# Exploring a minibinder for a Streptomyces ArsR regulator

The target is an ArsR family transcriptional regulator from Streptomyces.

Target sequence: MAKLRERKNYRRAVLRSLYGAVEHNRTEVSGTALRSELGLPDEDLSAACVYLADEGLISVEWTSHRTPAAVSLTHEGIRLMEEQEEREDRATADRARPND

Starting binder sequence: SSEELRREIEEAYEALGRLIERAGRRERFRELAERLAANLERARREGTANALLILAILIQYFVEEAEERDPELAREFRRVAERLRRLARRLRRQ

Computed backbone of the complex, before any changes:
């Protein structure tokens, strides 16, 4: 079973993959594509998607086996990712300076 | 320049590849290193800023697994992840 910290990173990876699709004008990503891209065990991918859907960040169509068939970002998910990119841009600029 | 950025990205991929090889020599990290190597190859083929950012996130798996057992190796992976994020931001601005 994945540790709590690993589950957080799984969720971030799912969001990043979906945000990339939005940037290329794709409305959703298949569960097969997500699984292939991220290399996650099915249980961990499904758990990440349940969590993100419960938070209103993604929309999921499920297979009969409770794995994601199709996944997309909601408007709130897009907003979250835009905010994260802004924070990362500031942090990267700060780290470019000499120093710790 | 666009050519300089491509060189810097390739250098980051090479640095990551060396770290993955070092990690893969340890039985404990072999499976994670193999998955990370596959992700590196995917990022090289795609060549997009998004692929670099996904790679940086997946490196974080390794950092968290290695932190207790080999904090120096974890630190080296973290530095490459930060470098990849910076390069991805520069690539998006072009």

All structures and outcomes here come from computation, and none has been measured.

## Trial 1

On binder helix 3, Ile54 rests against target Arg16 and Ser17, and Ile57 against target Arg12, Ala13 and Arg16. What happens with I54A and I57N together?

Prediction: The pair is disfavored by the calculation, and the starting design remains the running best. No reliable bound arrangement emerges. The isoleucines probably supply nonpolar packing that a small alanine and a polar asparagine cannot replace, though either swap could be responsible.

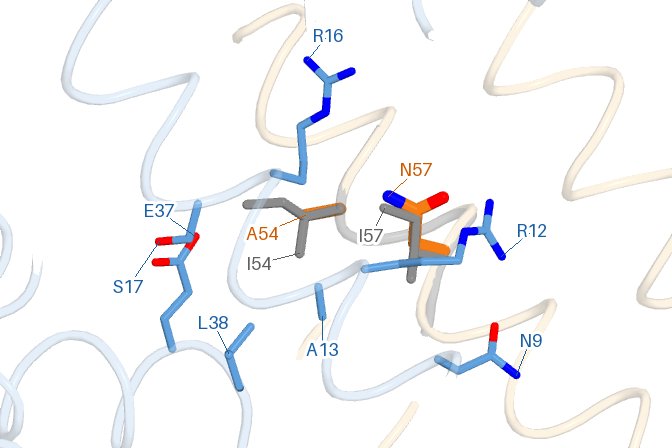
I54A and I57N overlaid on the earlier pose near target Arg12, Ala13, Arg16 and Ser17, with old side chains gray, new ones orange and target residues blue. These views use one predicted model apiece and draw its polar contacts as dashes; the text counts only contacts that most of the models share.

## Trial 2

On binder helix 2, Asn39 grazes target Glu37, and Glu46 holds a like charge near that same glutamate. How do N39Q and E46A fare?

Prediction: Predicted binding is improved, and both swaps are carried forward. Gln39 hydrogen-bonds to the backbone of target Leu38, while Ala46 has no lasting contact. Among other shifts, binder Arg35 gains a salt bridge to target Glu6 and a hydrogen bond to Tyr10. Longer reach and less repulsion may both contribute.

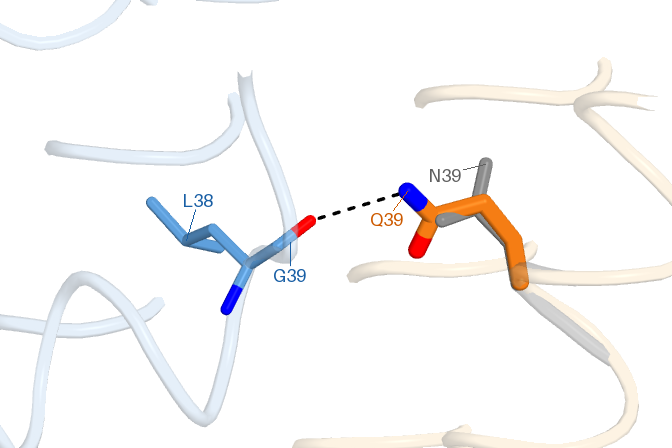
N39Q beside target Leu38 and Gly39, with the old binder overlaid on the new pose.

## Trial 3

Binder Asn50, on helix 3, lies against target Arg16 and hydrogen-bonds to its backbone, its side chain and target Glu37. What does N50A do?

Prediction: The variant is predicted to bind far more weakly and cannot be placed with confidence. Alanine's methyl group makes no hydrogen bonds, which suggests that the asparagine amide helps anchor this helix.

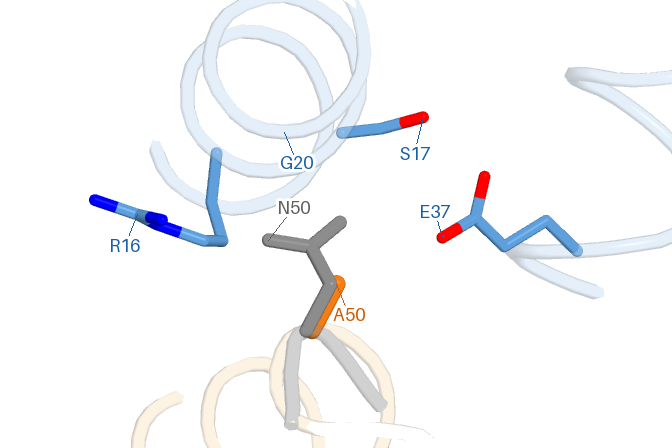
N50A overlaid on the earlier pose, near target Arg16, Ser17, Gly20 and Glu37.

## Trial 4

Binder Ile54 now nestles among target Arg16, Ser17, Glu37 and Leu38, while binder Glu64, further along helix 3, meets target Arg5. What follows from I54L with E64Q?

Prediction: The calculation strongly disfavors the pair and finds no convincing complex. Leucine branches further from the backbone than isoleucine and may fit this spot poorly. Losing a negative charge beside an arginine could also matter.

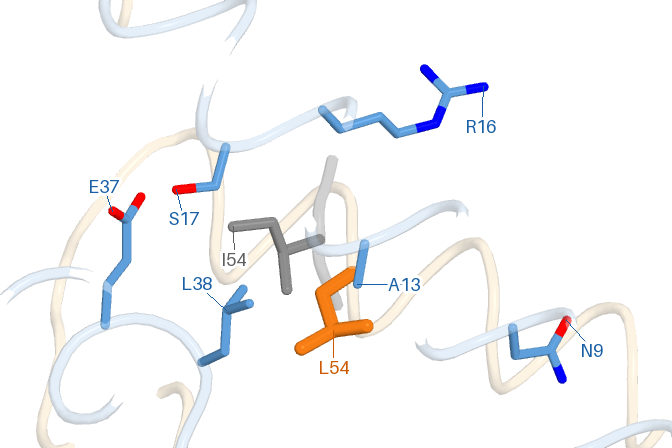
I54L among target Arg16, Ser17, Glu37 and Leu38.

## Trial 5

Arg35 on binder helix 2 pairs with target Glu6 and hydrogen-bonds to Tyr10. Binder Leu53, on helix 3, leans on target Arg16. Where do R35T and L53Y lead?

Prediction: Predicted binding is greatly reduced, and the binder's placement becomes uncertain. Threonine lacks arginine's charge and reach, and tyrosine may be too bulky beside target Arg16. Their effects cannot be separated here.

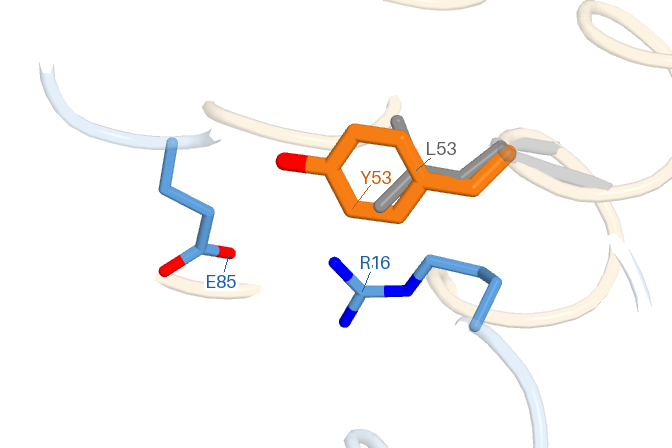
L53Y near target Arg16 and Glu85.

## Trial 6

Binder Gln60, on helix 3, only brushes target Asn9. Does Q60N, which shortens the side chain by one carbon, make a difference?

Prediction: Predicted binding is essentially unchanged, so the running best keeps Gln60. Asn60 hydrogen-bonds to target Asn9, but binder Arg89 loses a salt bridge with target Asp89. The gain and loss may roughly cancel.

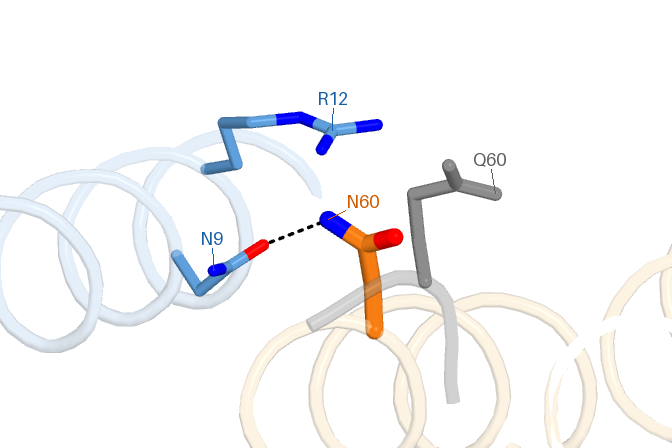
Q60N beside target Asn9 and Arg12.

## Trial 7

Binder Gln39 hydrogen-bonds to the backbone of target Leu38. What comes of Q39S, which puts a smaller polar group there?

Prediction: Weaker binding is predicted. Ser39 makes only glancing contact with target Leu38, and the hydrogen bond is gone. Like the original asparagine, serine seems too short to span the gap.

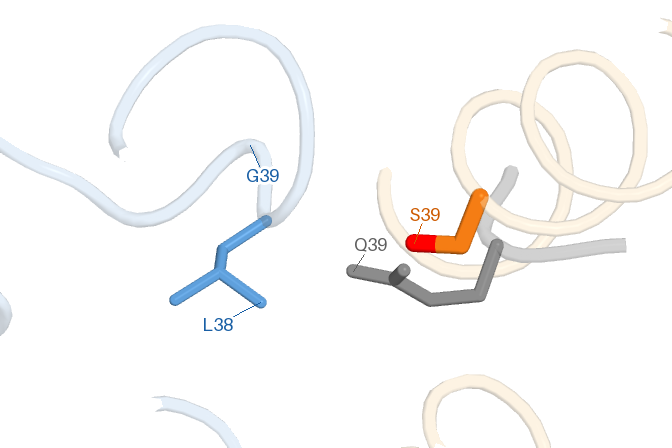
Q39S beside target Leu38 and Gly39.

## Trial 8

Binder Asn50 and Leu53 both lie against target Arg16, and the asparagine also hydrogen-bonds to it and to target Glu37. How does the design respond to N50E and L53W?

Prediction: This pair is heavily disfavored by the calculation, with no dependable pose. Glutamate cannot donate hydrogen bonds as an amide does, and it may be repelled by target Glu23 and Glu37. Tryptophan could add crowding.

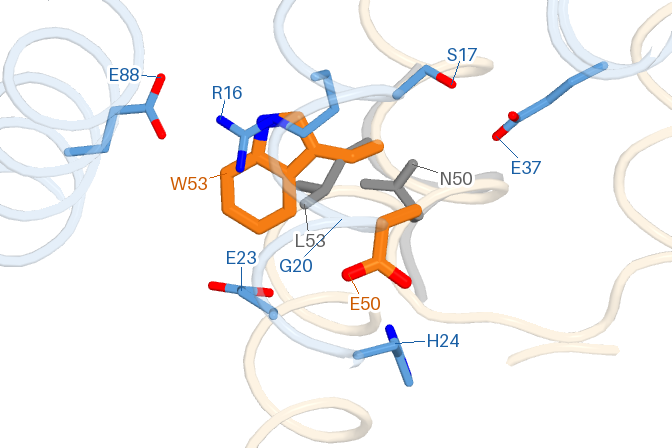
N50E and L53W near target Arg16, Gly20, Glu23 and Glu37.

## Trial 9

Binder Glu65, on helix 3, touches target Ala2. What is the effect of E65D, the same charge on a shorter side chain?

Prediction: Predicted binding is reduced. Asp65 forms a salt bridge with target Lys3, but binder Arg35, Tyr61 and Arg89 lose contacts with target Tyr10, Arg5 and Thr92, respectively. Those scattered losses may outweigh the local gain.

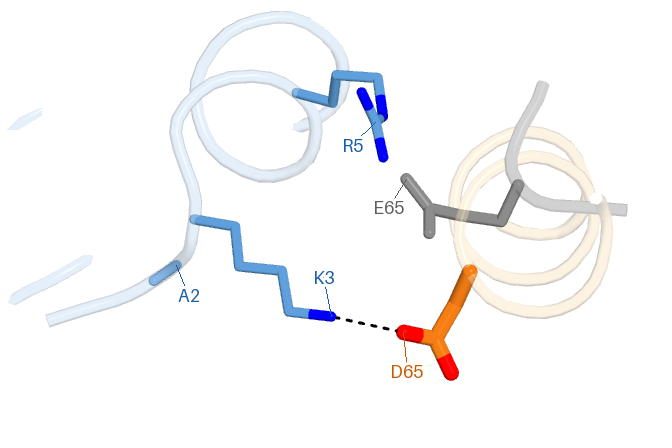
E65D near target Ala2, Lys3 and Arg5.

## Trial 10

Binder Arg35 still has its salt bridge to target Glu6 and its hydrogen bond to Tyr10. What does R35I do on its own?

Prediction: The swap is disfavored by the calculation. Ile35 makes no persistent contact, and binder Tyr61 slips away from target Arg5. A short, nonpolar side chain probably cannot reach the target from here or satisfy those polar partners.

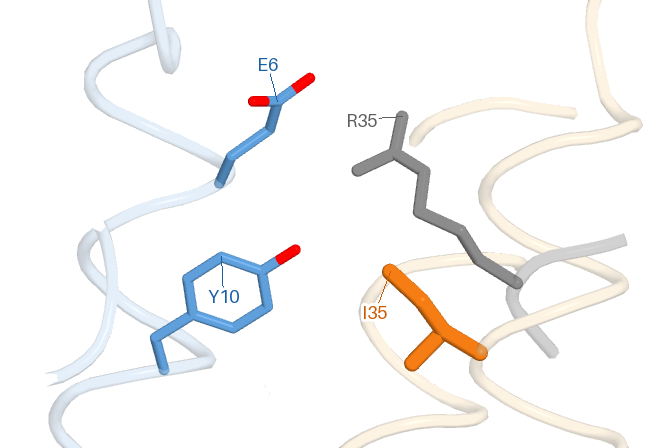
R35I near target Glu6 and Tyr10.

## Trial 11

Binder Leu53 sits against target Arg16, and binder Glu64 against target Arg5. What if L53F and E64L are made together?

Prediction: The design is predicted to bind more weakly. Both new side chains keep the same partners, although binder Tyr61 loses touch with target Arg5. The contacts explain little, but removing the negative charge near that arginine may contribute.

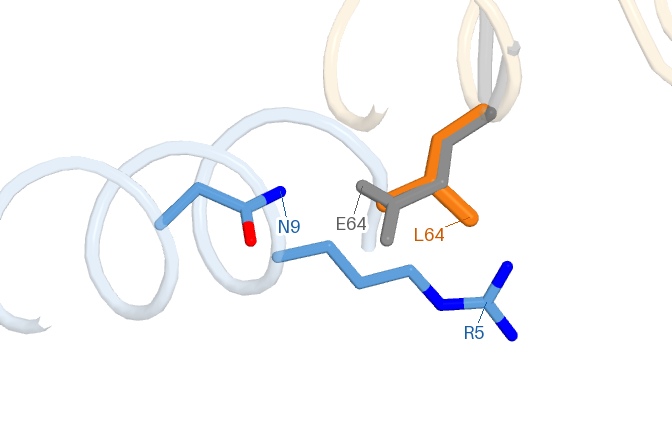
E64L near target Arg5 and Asn9, with the old binder overlaid on the new pose.

## Trial 12

Binder Gln39 bonds to the backbone of target Leu38, and Tyr61 on binder helix 3 covers target Arg5, Glu6 and Asn9. How do Q39K and Y61W turn out?

Prediction: Predicted binding is sharply reduced, and no trustworthy complex is found. Lysine replaces the amide with a charged amine, while tryptophan may be too large to lie against the target helix. Either could disrupt the fit.

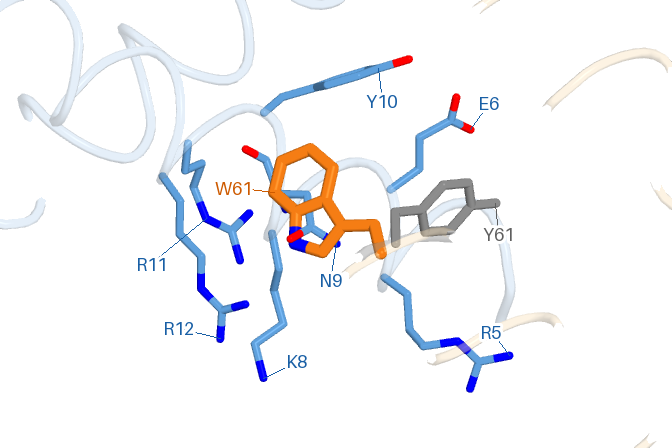
Y61W overlaid on the earlier pose, near target Arg5, Glu6, Asn9 and Tyr10.

## Trial 13

Binder Ile57 fits among target Asn9, Arg12, Ala13 and Arg16, while binder Gln39 holds the backbone of target Leu38. What results from Q39A with I57S?

Prediction: Much weaker binding is predicted, without a settled pose. Alanine cannot make glutamine's hydrogen bond, and serine probably leaves the isoleucine's space underfilled, so both helices may lose their grip.

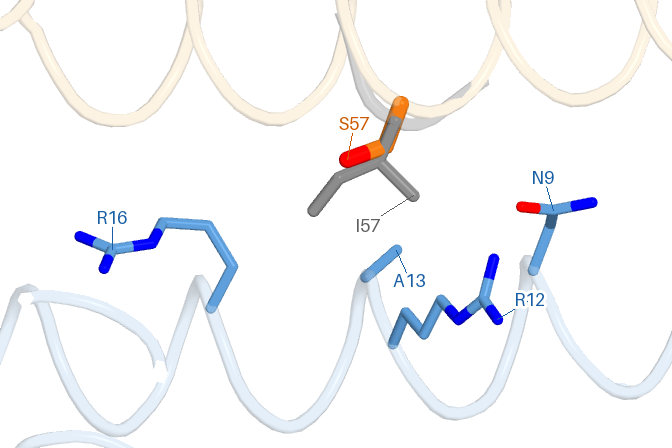
I57S overlaid on the earlier pose, among target Asn9, Arg12, Ala13 and Arg16.

## Trial 14

Binder Arg26 lies in a loop and has no regular contact with the target. What does reversing its charge with R26E do?

Prediction: The swap is strongly favored by the calculation and joins the running best. Glu26 also stays clear of the target. Binder Gln39 moves its backbone hydrogen bond from target Leu38 to Glu37, and binder Arg42 and Ile57 lose some packing. These changes do not explain the gain, which might reflect longer-range electrostatics or the binder's own fold.

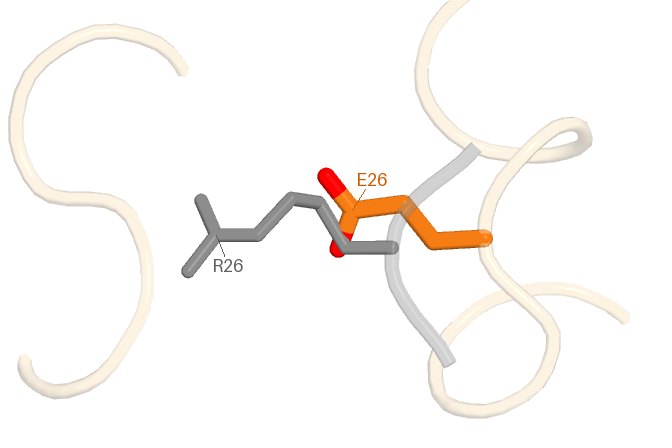
R26E, with no target residue close enough to be drawn.

## Trial 15

Arg42 on binder helix 2 skims target Ser36 through Gly39, and binder Tyr61 rests on target Arg5, Glu6 and Asn9. What do R42N and Y61V bring?

Prediction: The variant is predicted to bind more tightly and becomes the running best. Asn42 hydrogen-bonds to the backbone of target Ser36 and Glu37, and Val61 fits against target Glu6, Asn9 and Tyr10. Binder Gln39 now bonds to the backbone of target Leu38 and Gly39, while binder Arg35 trades its polar contacts for packing against target Pro41. The smaller side chains may let the helices seat better, though neither swap is tested alone.

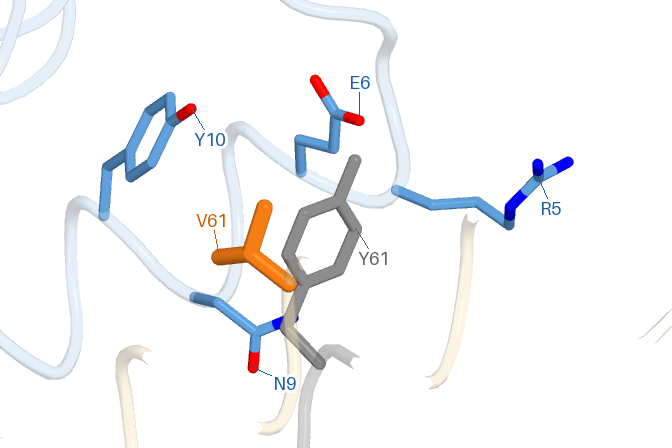
Y61V among target Arg5, Glu6, Asn9 and Tyr10.

## Trial 16

Leu32 on binder helix 2 just reaches target Glu6, and binder Ile57 contacts target Asn9, Arg12, Ala13 and Arg16. Do L32I and I57L, which change only branching, matter?

Prediction: Predicted binding is greatly reduced. Ile32 has no stable contact, and Leu57 keeps only target Arg12 and Ala13. Among other shifts, binder Glu65 loses a salt bridge it has acquired with target Lys3. Shape at position 57 is a plausible cause, although L32I may share responsibility.

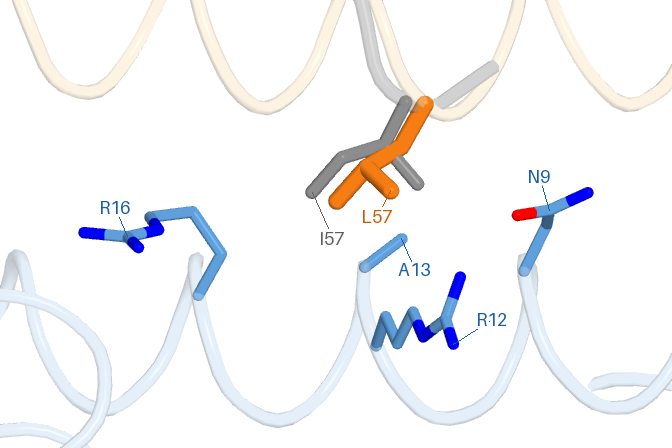
I57L among target Asn9, Arg12, Ala13 and Arg16.

## Trial 17

Binder Asn42 hydrogen-bonds to the backbone of target Ser36 and Glu37. How does N42H compare?

Prediction: The calculation disfavors it. His42 lies against target Ser36 without those hydrogen bonds, and binder Gln39 shifts its bond from target Leu38 to Glu37. The compact amide probably matches this backbone better than a ring does.

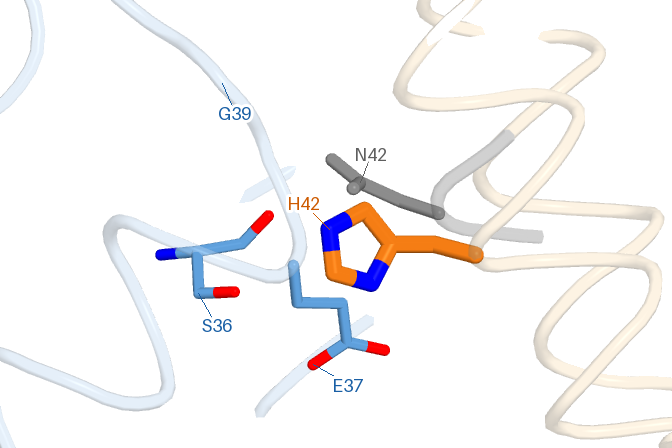
N42H beside target Ser36, Glu37 and Gly39.

## Trial 18

Binder Gln39 bonds to the backbone of target Leu38 and Gly39, and Arg89 on binder helix 4 forms a salt bridge with target Glu88. What happens with Q39A and R89E?

Prediction: The design is predicted to bind far more weakly. Ala39 loses hold of the target, and Glu89 touches target Thr92 instead of Glu88. Binder Ile54 leaves target Glu37 and Leu38, although binder Arg92 gains contacts. The missing amide and the charge reversal beside an acidic stretch may both hurt.

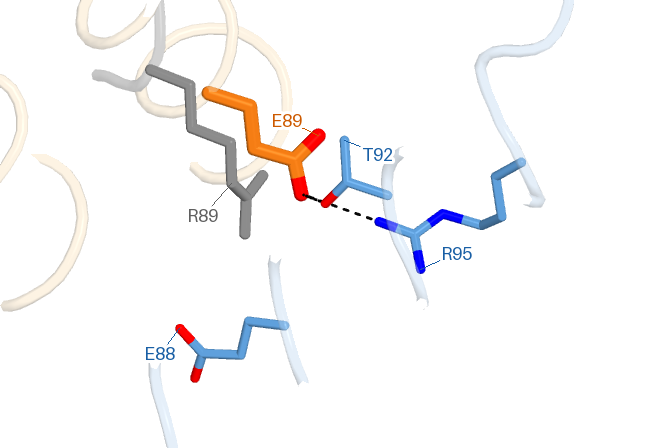
R89E near target Glu88, Thr92 and Arg95.

## Trial 19

Binder Asn50 touches target Arg16 and bonds to its backbone, while binder Ile57 meets target Asn9, Arg12, Ala13 and Arg16. Where do N50E and I57L leave the design?

Prediction: The pair is strongly disfavored by the calculation. Glu50 rests on target Gly20, near the like charge of Glu23, and binder Leu57 again reaches only target Arg12 and Ala13. Both positions lose target Arg16, which probably compounds the repulsion.

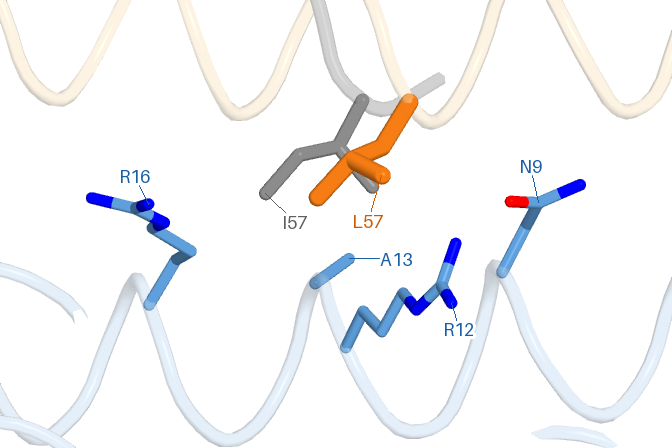
I57L near target Asn9, Arg12, Ala13 and Arg16.

## The final design and what the target wants

The best design comes from trial 15 and carries R26E, N39Q, R42N, E46A and Y61V. Its predicted binding is greatly improved over the start, and its interface is modelled with confidence.

Final sequence: SSEELRREIEEAYEALGRLIERAGREERFRELAERLAAQLENARRAGTANALLILAILIQVFVEEAEERDPELAREFRRVAERLRRLARRLRRQ

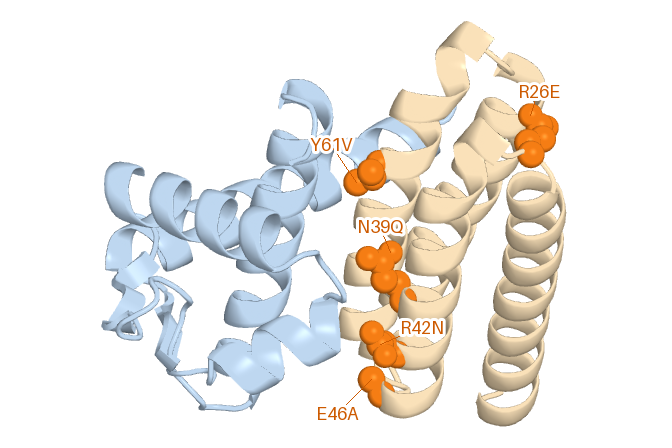
The final complex, with the target pale blue, the binder pale orange and side chains that differ from the start as orange spheres.

The predictions favor a binder whose helix 3 lies closely along the target helix bearing Asn9, Ala13 and Arg16. On the binder, that means a small amide at 50, leucine at 53 and isoleucines at 54 and 57, all meeting target Arg16, with a compact valine at 61. The evidence for these nonpolar positions comes from paired swaps.

On binder helix 2, the predictions favor amides that reach the target backbone from Ser36 to Gly39: glutamine at 39 and asparagine at 42. Around them, the favored binder keeps Arg35, sets Glu64 and Glu65 near target Arg5 and Lys3, and pairs its Arg89 and Arg92 with target Glu88, Glu85 and Glu23. Glutamate at binder position 26 is strongly favored without an evident contact.

The calculations argue against shortening the side chain at binder position 39, removing the amide at 42 or 50, and shortening Glu65. Less certainly, they disfavor shrinking or rebranching the central isoleucines, aromatic rings at 53, tryptophan at 61, and acidic residues at 46, 50 or 89, where they approach the target's own glutamates.